Researcher: The target is peptidyl-tRNA hydrolase 2, mitochondrial-like, from Schistocerca: MDVYTAFFAGAGIACTCQLLLSRGILKKSSIWKVAIEAAQTGHNVKMVLIVRPDLQMGKGKVASQCAHAALSCYKRCQTRAPDILNLWECIGQPKIIVKGDKDGEECLLELKRKAEELNLVSCLIRDAGRTQLEPGCATVLGIGPGPSPLVDKVTKHLKLL

The starting nanobody, numbered sequentially along its chain: QVQLVESGGSLVQPGGSLRLSCAASGRTDSLVSMGWFRQAPGKEREFVAAISLYVGTINYADSAKGRFTLSRDNTKNTVYLQMNSLKPDDTAVYYCAAGTGFGRITEPENYDYWGQGTQVTVSS

This is the structural model for those sequences.
Amino acid sequence: MDVYTAFFAGAGIACTCQLLLSRGILKKSSIWKVAIEAAQTGHNVKMVLIVRPDLQMGKGKVASQCAHAALSCYKRCQTRAPDILNLWECIGQPKIIVKGDKDGEECLLELKRKAEELNLVSCLIRDAGRTQLEPGCATVLGIGPGPSPLVDKVTKHLKLL
Amino acid sequence: QVQLVESGGSLVQPGGSLRLSCAASGRTDSLVSMGWFRQAPGKEREFVAAISLYVGTINYADSAKGRFTLSRDNTKNTVYLQMNSLKPDDTAVYYCAAGTGFGRITEPENYDYWGQGTQVTVSS
């Protein structure tokens, strides 16, 4: 049985696994099943950006802090997870933006620790304090890009921004 | 804990072929890479071939390209190294390695588990 032969950007139409013939009943433990699903759906790797819920940042500040987080995660993945990064770029760089679930910096620190336990790249963005925020205030946590199942273990309970 | 068991090492004539296998057992759910390294007498351990299990990409050392093929059997948590057109320079102990991090799979420091090795000897 052949794998799907088509893969494209956006929601991640992908074609890379055309000759994967290892079909000994892929129950639930096979990394190959995850790779095949990613090729079919484009959701096997993603980045999540977590915005502090209790800061009153304007839309422009939120956008700039998320951009910093995405760039920082990208740069770090170039050395820490290069194969994951390459796949993420191939499938359209999926990014999801969510709110933290508690007030204060601790929510981001706890999520960062959980990401580290799963060997996920994470980058905490701190504001320089030029405007409404205190210097060094944590504003956004970026996680990934990484395997969607692992990123979900850390972030799936969080609501969209 | 993961245990890796290599097999298939043997004495062969130049130009011959061998197939190495490495079976992983234990808590294999966390593995994201598997590969082969080799060490000849008096030399440092060097990369041969590896697969990023999650992404599915395979890397080969320059010395292996075109002659060696890495493959896997997901149902047995096993990777294979098919070695063709063997040369005396390929004589070494071949080690299987497996890792849980997403770092570059060509670097031995990114692997957490190592097998005991299997000897490959290519008579000159």
């Amino acid at each position: 049985m052949d794998v799907y032969t088509a893969f494209f950007a956006g929601a991640g139409i992908a074609c890379t696994c055309q000759l994967l013939l290892s079909r000994g009943i892929l129950k639930k433990s096979s990394i190959w099943k995850v790779a095949i699903e990613a090729a079919q759906t484009g959701h096997n790797v993603k980045m999540v950006l977590i915005v502090r819920p209790d800061l009153q940042m304007g839309k422009g500040k939120v956008a700039s802090q998320c951009a910093h987080a995405a760039l920082s995660c990208y740069k770090r993945c170039q050395t820490r997870a290069p194969d994951i990064l390459n796949l993420w770029e191939c499938i359209g760089q999926p990014k999801i933006i969510v709110k933290g679930d508690k007030d204060g910096e601790e929510c981001l620190l706890e999520l960062k620790r959980k990401a580290e336990e799963l060997n996920l790249v994470s980058c905490l963005i701190r504001d320089a304090g030029r405007t409404q925020l205190e210097p060094g205030c944590a504003t956004v946590l970026g996680i990934g890009p990484g395997p969607s199942p692992l990123v979900d273990k850390v972030t799936k309970h969080l609501k969209l921004l | 804990q993961v245990q890796l068991v290599e097999s298939g090492g043997s004495l062969v004539q130049p130009g011959g072929s061998l197939r190495l296998s490495c079976a992983a057992s234990g808590r294999t759910d966390s593995l994201v890479s598997m590969g082969w390294f080799r060490q000849a007498p008096g030399k440092e351990r060097e990369f041969v071939a590896a697969i990023s299990l999650y992404v599915g990409t395979i890397n080969y050392a320059d010395s292996a390209k075109g002659r060696f093929t890495l493959s896997r059997d997901n149902t047995k948590n096993t990777v294979y190294l098919q070695m063709n057109s063997l040369k005396p320079d390929d004589t070494a102990v071949y080690y299987c390695a497996a890792g849980t991090g997403f770092g570059r799979i060509t670097e031995p420091e990114n692997y957490d588990y190592w097998g005991q090795g299997t000897q490959v000897t290519v008579s000159s």

Modeller: Every structure and binding outcome here comes from computation rather than experiment.

Researcher: With the starting nanobody as the template, how does Leu31→Tyr/Phe102→Ile/Gly103→Glu alter the interaction?

Modeller: The predicted interaction is greatly diminished. In the template's CDR3, Phe102 sits among target Ala81, Ile84, Asn119, Pro147 and Leu150, and Gly103 shares a backbone-to-backbone hydrogen bond with target Arg80. Leu31 in CDR1 has no lasting contact. The mutant cannot be placed reliably. Losing the ring or crowding the glycine site could be responsible.

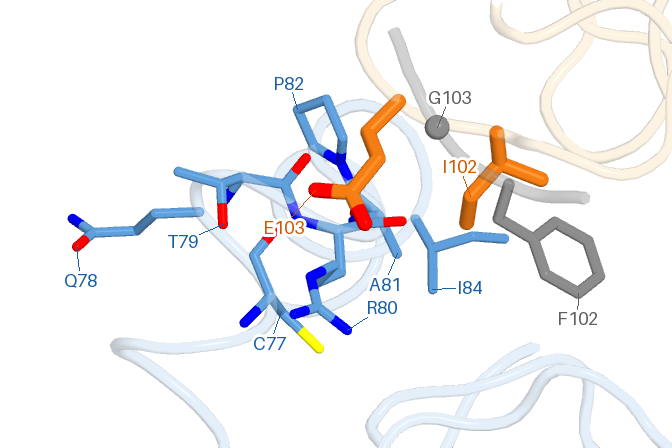
Phe102→Ile/Gly103→Glu overlaid on the template's pose near target Arg80, Ala81 and Ile84, with old side chains gray, new ones orange and target residues blue. Here and below, any dashes link polar atoms that lie close in one sampled model; the text follows the consensus of the predictions, so the two can differ.

Researcher: Would Ile105→Tyr be a gain or a loss for binding?

Modeller: A large predicted loss. Ile105 in CDR3 only grazes target Asp83, and with tyrosine there this design has no dependable binding position. Such a faint original contact does not explain the drop.

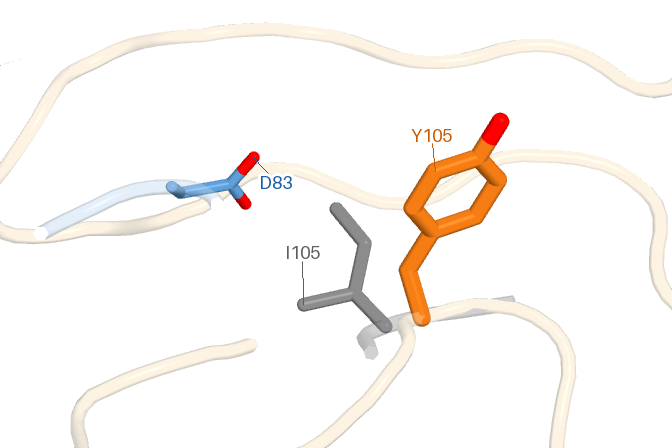
Ile105→Tyr overlaid on the template's pose beside target Asp83.

Researcher: Would you expect Phe102→Thr to destabilise the complex?

Modeller: Yes, the complex is predicted to be less stable, and its arrangement becomes uncertain. This mutation isolates the binder's Phe102. Small, polar threonine probably cannot cover the largely nonpolar patch that the ring spans, from target Ala81 and Ile84 to Pro147 and Leu150.

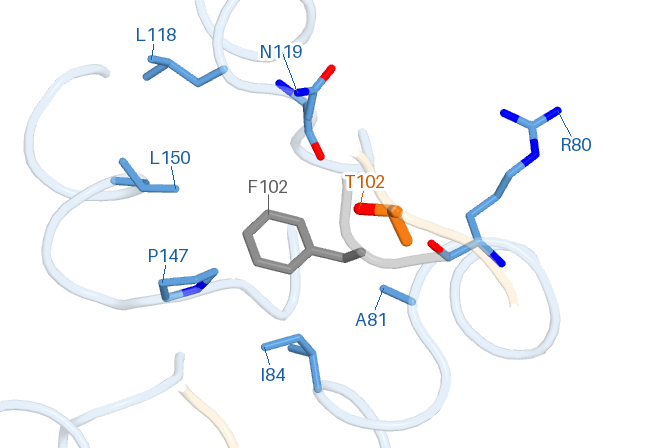
Phe102→Thr overlaid on the template's pose among target Ala81, Ile84, Asn119, Pro147 and Leu150.

Researcher: What does Leu53→Val/Thr100→His/Phe102→Gln do to the interaction?

Modeller: It sharply weakens the modelled interaction. Leu53 in CDR2 has no regular partner, while the backbone of Thr100 in CDR3 hydrogen-bonds to target Asn119. No clear placement emerges for the mutant. Trading the Phe102 ring for a polar amide is a plausible cause, though the other mutations may contribute.

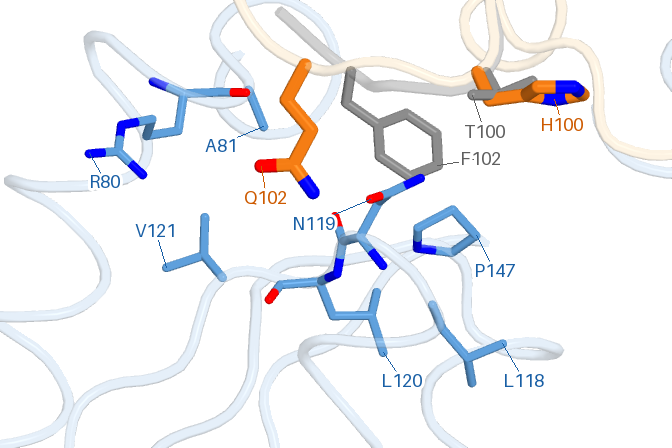
Thr100→His/Phe102→Gln overlaid on the template's pose near target Ala81, Asn119 and Pro147.

Researcher: Is Asp29→Ser/Leu31→Trp/Arg104→Thr a gain or a loss?

Modeller: A heavy loss in predicted binding, with no trustworthy pose. Neither CDR1 residue touches the target consistently in the template, but Arg104 in CDR3 rests on target Pro82. Threonine may be too short to replace that packing, or the bulky tryptophan may disturb the binder's loops.

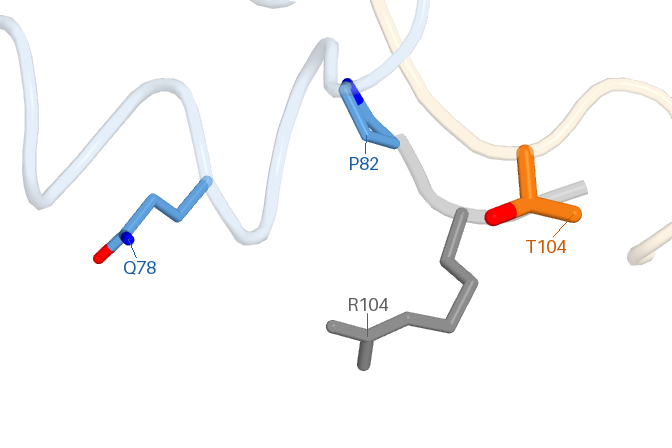
Arg104→Thr beside target Gln78 and Pro82.

Researcher: Would Ser30→Thr/Ile105→Tyr/Pro108→Ala destabilise the complex?

Modeller: No, the complex is predicted to be much more stable, and this design becomes the template. Tyr105 packs against target Asp83 and hydrogen-bonds to it through the binder's backbone. The pose also shifts. In CDR2, Tyr54 gives up a hydrogen bond to the backbone of target Asn44 and gains packing with target Pro149 and Leu150, while its neighbour Val55 moves from target Asp83 and Ile84 to Pro147.

Binder positions 30 and 108 make no sustained contact before or after. Yet Ile105→Tyr alone fares badly, so one or both of those mutations matter. Removing the rigid proline may let CDR3 settle differently, but no design isolates that effect.

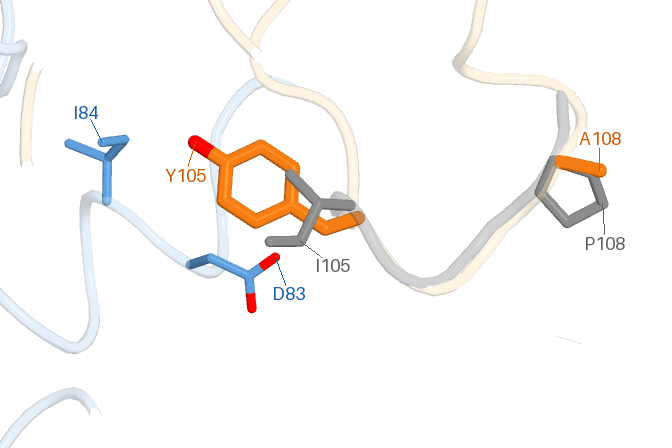
Ile105→Tyr/Pro108→Ala with target Asp83 and Ile84, the old binder overlaid on the new pose.

Researcher: How does Tyr54→Phe/Ile58→Ser/Tyr105→Thr alter the new template's interaction?

Modeller: It leaves the predicted interaction about the same, so the template stays. The binder's Phe54 still meets target Pro147 and Leu150, though not Pro149, and position 58 in CDR2 has no steady contact either way. Thr105 loses the packing on target Asp83 but keeps the backbone hydrogen bond. This suggests that neither the hydroxyl at 54 nor the ring at 105 is essential here.

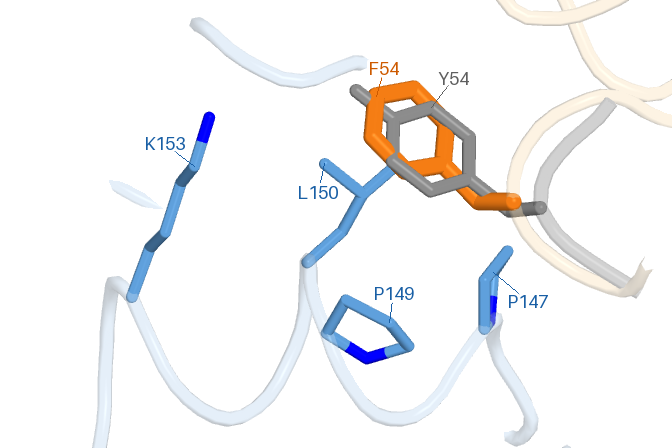
Tyr54→Phe beside target Pro147, Pro149, Leu150 and Lys153.

Researcher: Would binding gain or lose from Arg104→Trp?

Modeller: It is predicted to lose a great deal. The binder's arginine lies against target Pro82, whereas the tryptophan design has no well-defined placement. A broad, rigid ring may not fit where a slender, flexible chain does, and losing the positive charge near target Asp83 could also matter.

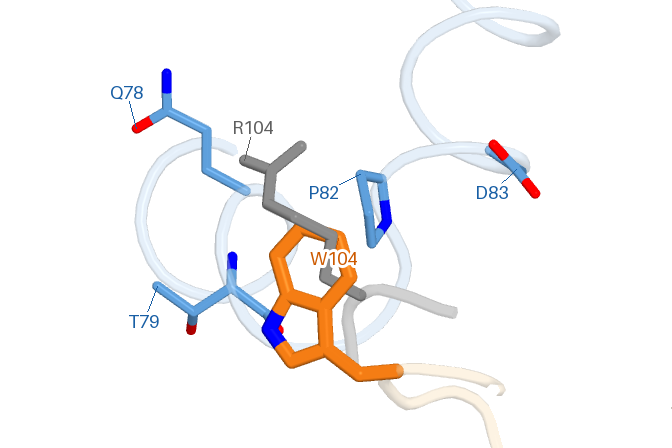
Arg104→Trp near target Gln78, Thr79, Pro82 and Asp83.

Researcher: Do you expect Thr100→Leu/Gly101→Thr/Phe102→Leu to destabilise the complex?

Modeller: Yes, strong destabilisation is predicted, leaving the new contacts unresolved. In the template, Thr100 bonds to target Asn119, Gly101 brushes the same residue, and the patch under Phe102 now includes target Leu120. Leucine at 102 is nonpolar but lacks the flat ring, and replacing glycine may restrict the loop. Their effects cannot be separated from that of the mutation at 100.

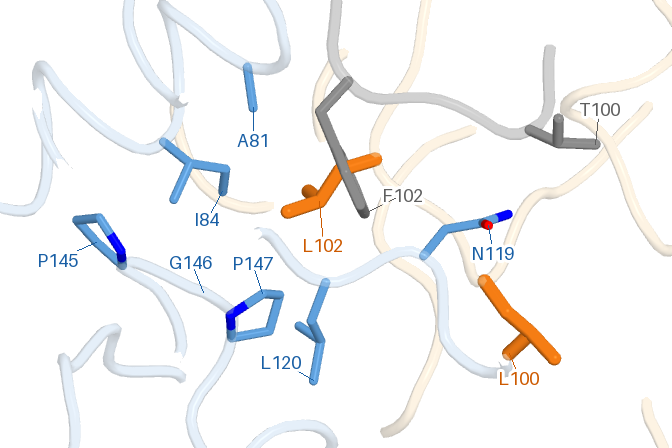
Thr100→Leu/Phe102→Leu among target Ala81, Ile84, Asn119, Leu120 and Pro147.

Researcher: How does Phe102→Trp on its own change the interaction?

Modeller: The computed interaction is much weaker, and no convincing pose appears. Tryptophan keeps binder position 102 aromatic, so that property alone seems insufficient. The space bounded by target Ile84, Leu120, Pro147 and Leu150 probably suits phenylalanine's size and shape, with tryptophan too large and threonine too small.

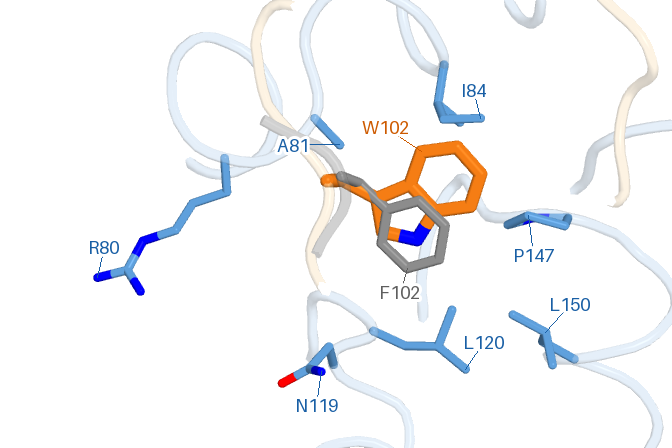
Phe102→Trp overlaid on the template's pose among target Ile84, Leu120, Pro147 and Leu150.

Researcher: Would Asp29→Glu/Thr57→Ser/Thr100→Leu be a gain or a loss?

Modeller: A large loss in modelled binding, with the binder's placement in doubt. In the template, Asp29 has no stable contact, Thr57 in CDR2 skims target Leu87, and Thr100 bonds to target Asn119. Both designs carrying Leu100 fare badly, so leucine may disturb the backbone making that bond, but both carry other mutations too.

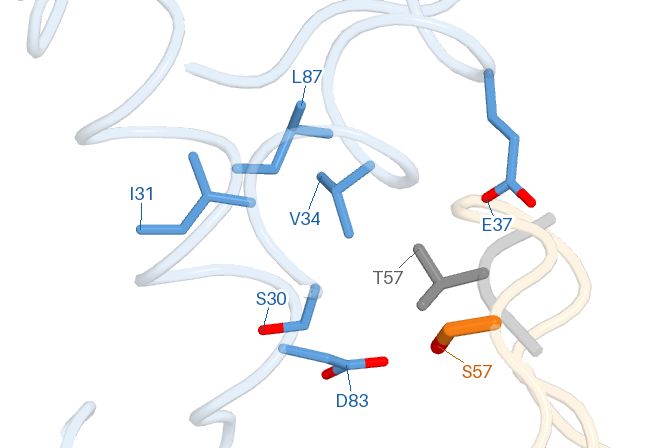
Thr57→Ser near target Val34, Glu37, Asp83 and Leu87.

Researcher: Would you expect Val55→Ile to destabilise the complex?

Modeller: No, the complex is expected to be stabilised, and this design becomes the template. Valine at this CDR2 position packs against target Pro147. Isoleucine keeps that contact and also reaches target Val45 and Ile84. Its extra carbon appears to fill a nonpolar gap while preserving valine's branched shape.

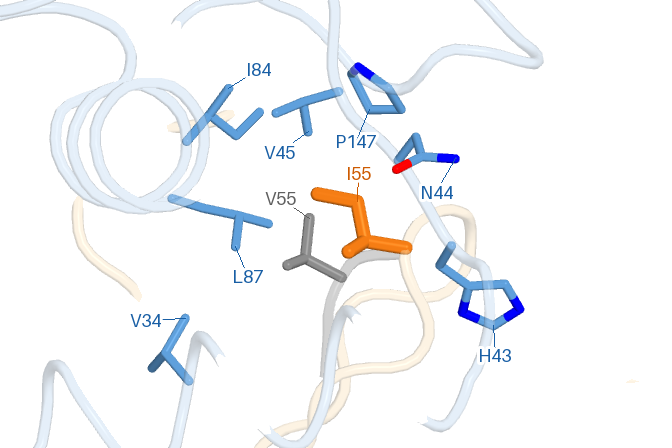
Val55→Ile among target Val45, Ile84, Leu87 and Pro147.

Researcher: How does Ile55→Tyr/Thr100→Gln/Phe102→Met affect the interaction?

Modeller: The predicted interaction is severely diminished, and the new contacts cannot be assigned. The template's Ile55 and Phe102 both lean on target Ile84 and Pro147, so a bulky tyrosine and a flexible methionine may spoil the fit to that shared surface. Whether Gln100 keeps the bond to target Asn119 here is unknown.

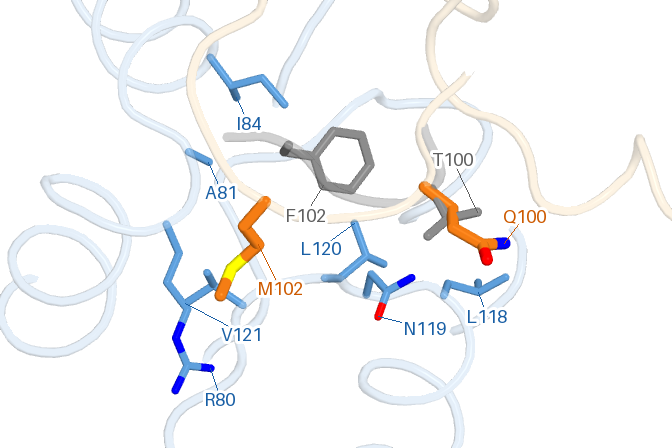
Thr100→Gln/Phe102→Met overlaid on the template's pose near target Ala81, Ile84, Asn119 and Leu120.

Researcher: Is Tyr105→Pro a gain or a loss for binding?

Modeller: A predicted loss. The binder's tyrosine offers target Asp83 both packing and a backbone hydrogen bond, while proline hardly reaches it. The binder's Phe102 also loses contact with target Leu120. Proline has no backbone NH to donate, which may explain why it fares worse than the threonine design that keeps this bond.

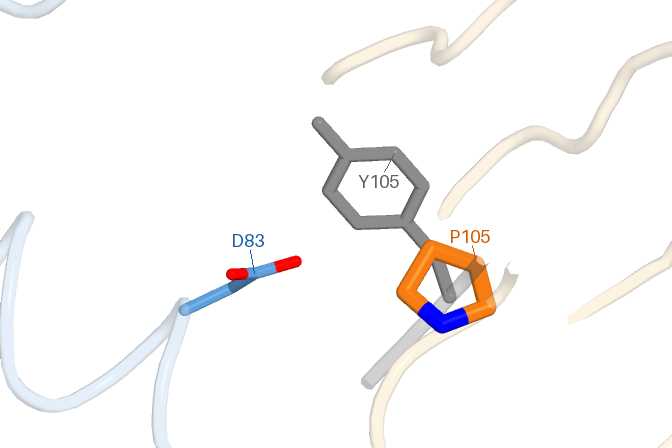
Tyr105→Pro beside target Asp83.

Researcher: Would Val32→Ile/Ile55→Lys/Gly101→Met destabilise the complex?

Modeller: Yes, the modelled complex is far less stable and has no reliable arrangement. In the template, Val32 in CDR1 just touches target Leu150, and Gly101 has no persistent contact. Lysine at 55 brings a charge to where isoleucine meets target Val45, Ile84 and Pro147. That is a plausible penalty, although added bulk at the other positions could also hurt.

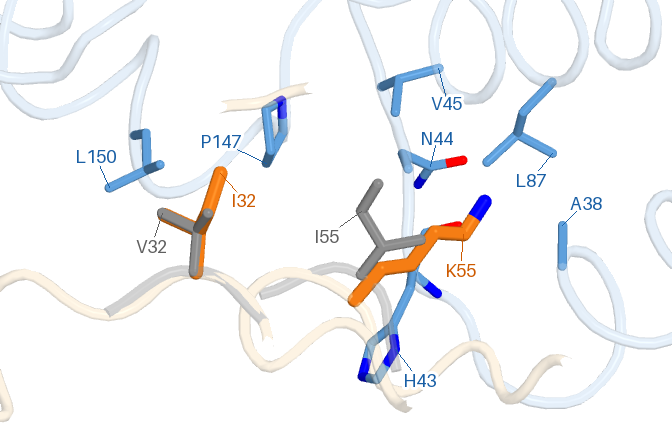
Val32→Ile/Ile55→Lys overlaid on the template's pose near target Val45, Leu87, Pro147 and Leu150.

Researcher: How does Gly56→Met/Thr100→Gln/Arg104→Ala alter the interaction?

Modeller: It is predicted to be greatly diminished. The binder's Gln100 retains the backbone bond to target Asn119, but Ala104 only brushes target Pro82 and Asp83 in place of arginine's packing on Pro82. In CDR2, Met56 adds a glancing contact with target His43, while Ile55 loses target Ile84. Thinner packing may account for the drop, though no single mutation can be blamed.

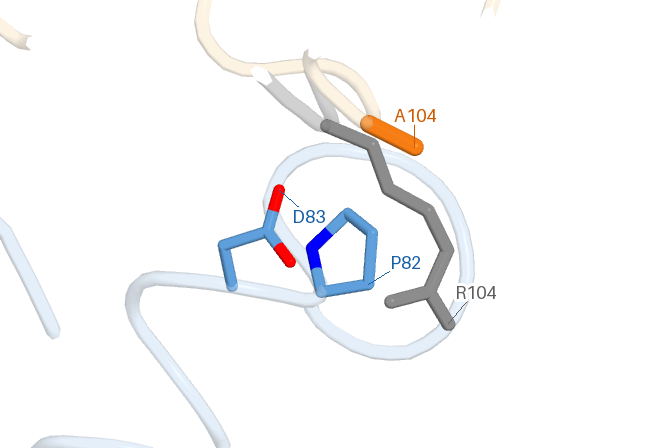
Arg104→Ala beside target Pro82 and Asp83.

Researcher: Which design is best overall?

Modeller: The one carrying Ser30→Thr/Val55→Ile/Ile105→Tyr/Pro108→Ala. Its predicted binding is far better than the starting nanobody's, and its interface is modelled with moderate confidence.

Its sequence is: QVQLVESGGSLVQPGGSLRLSCAASGRTDTLVSMGWFRQAPGKEREFVAAISLYIGTINYADSAKGRFTLSRDNTKNTVYLQMNSLKPDDTAVYYCAAGTGFGRYTEAENYDYWGQGTQVTVSS

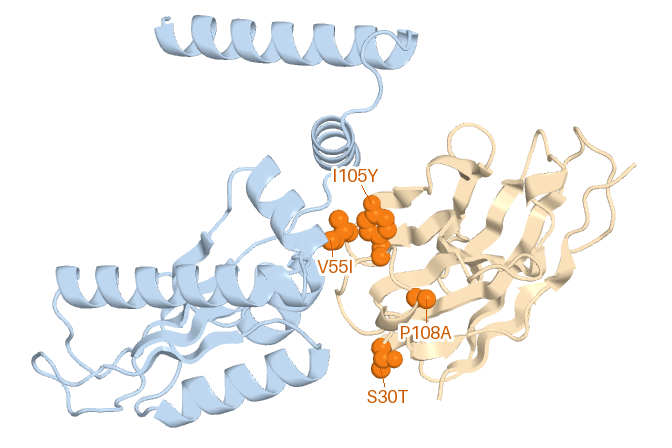
The whole final complex, with the target pale blue, the binder pale orange and side chains that differ from the start as orange spheres.

Researcher: What does this target want from a binder?

Modeller: The predictions favor closely fitted nonpolar side chains. Phenylalanine at binder position 102 covers target Ala81, Ile84, Asn119, Leu120, Pro147 and Leu150, and every design replacing it fares worse. From CDR2, they favor isoleucine at 55 against target Val45, Ile84 and Pro147, and an aromatic ring at 54 over target Pro147 and Leu150.

Around that patch, they favor the binder's Arg104 on target Pro82, with backbone hydrogen bonds from binder positions 100 and 105 to target Asn119 and Asp83 respectively. Threonine is the best-supported choice at 100. Tyrosine or threonine can make the bond at 105, but that is seen only alongside the binder's Thr30 and Ala108.

The single mutations argue against threonine or tryptophan at 102, tryptophan at 104, proline at 105, and adding tyrosine at 105 without its companions. Less directly, the combined mutations argue against lysine or tyrosine at 55, short side chains at 104, and replacing the binder's glycines at 56, 101 and 103.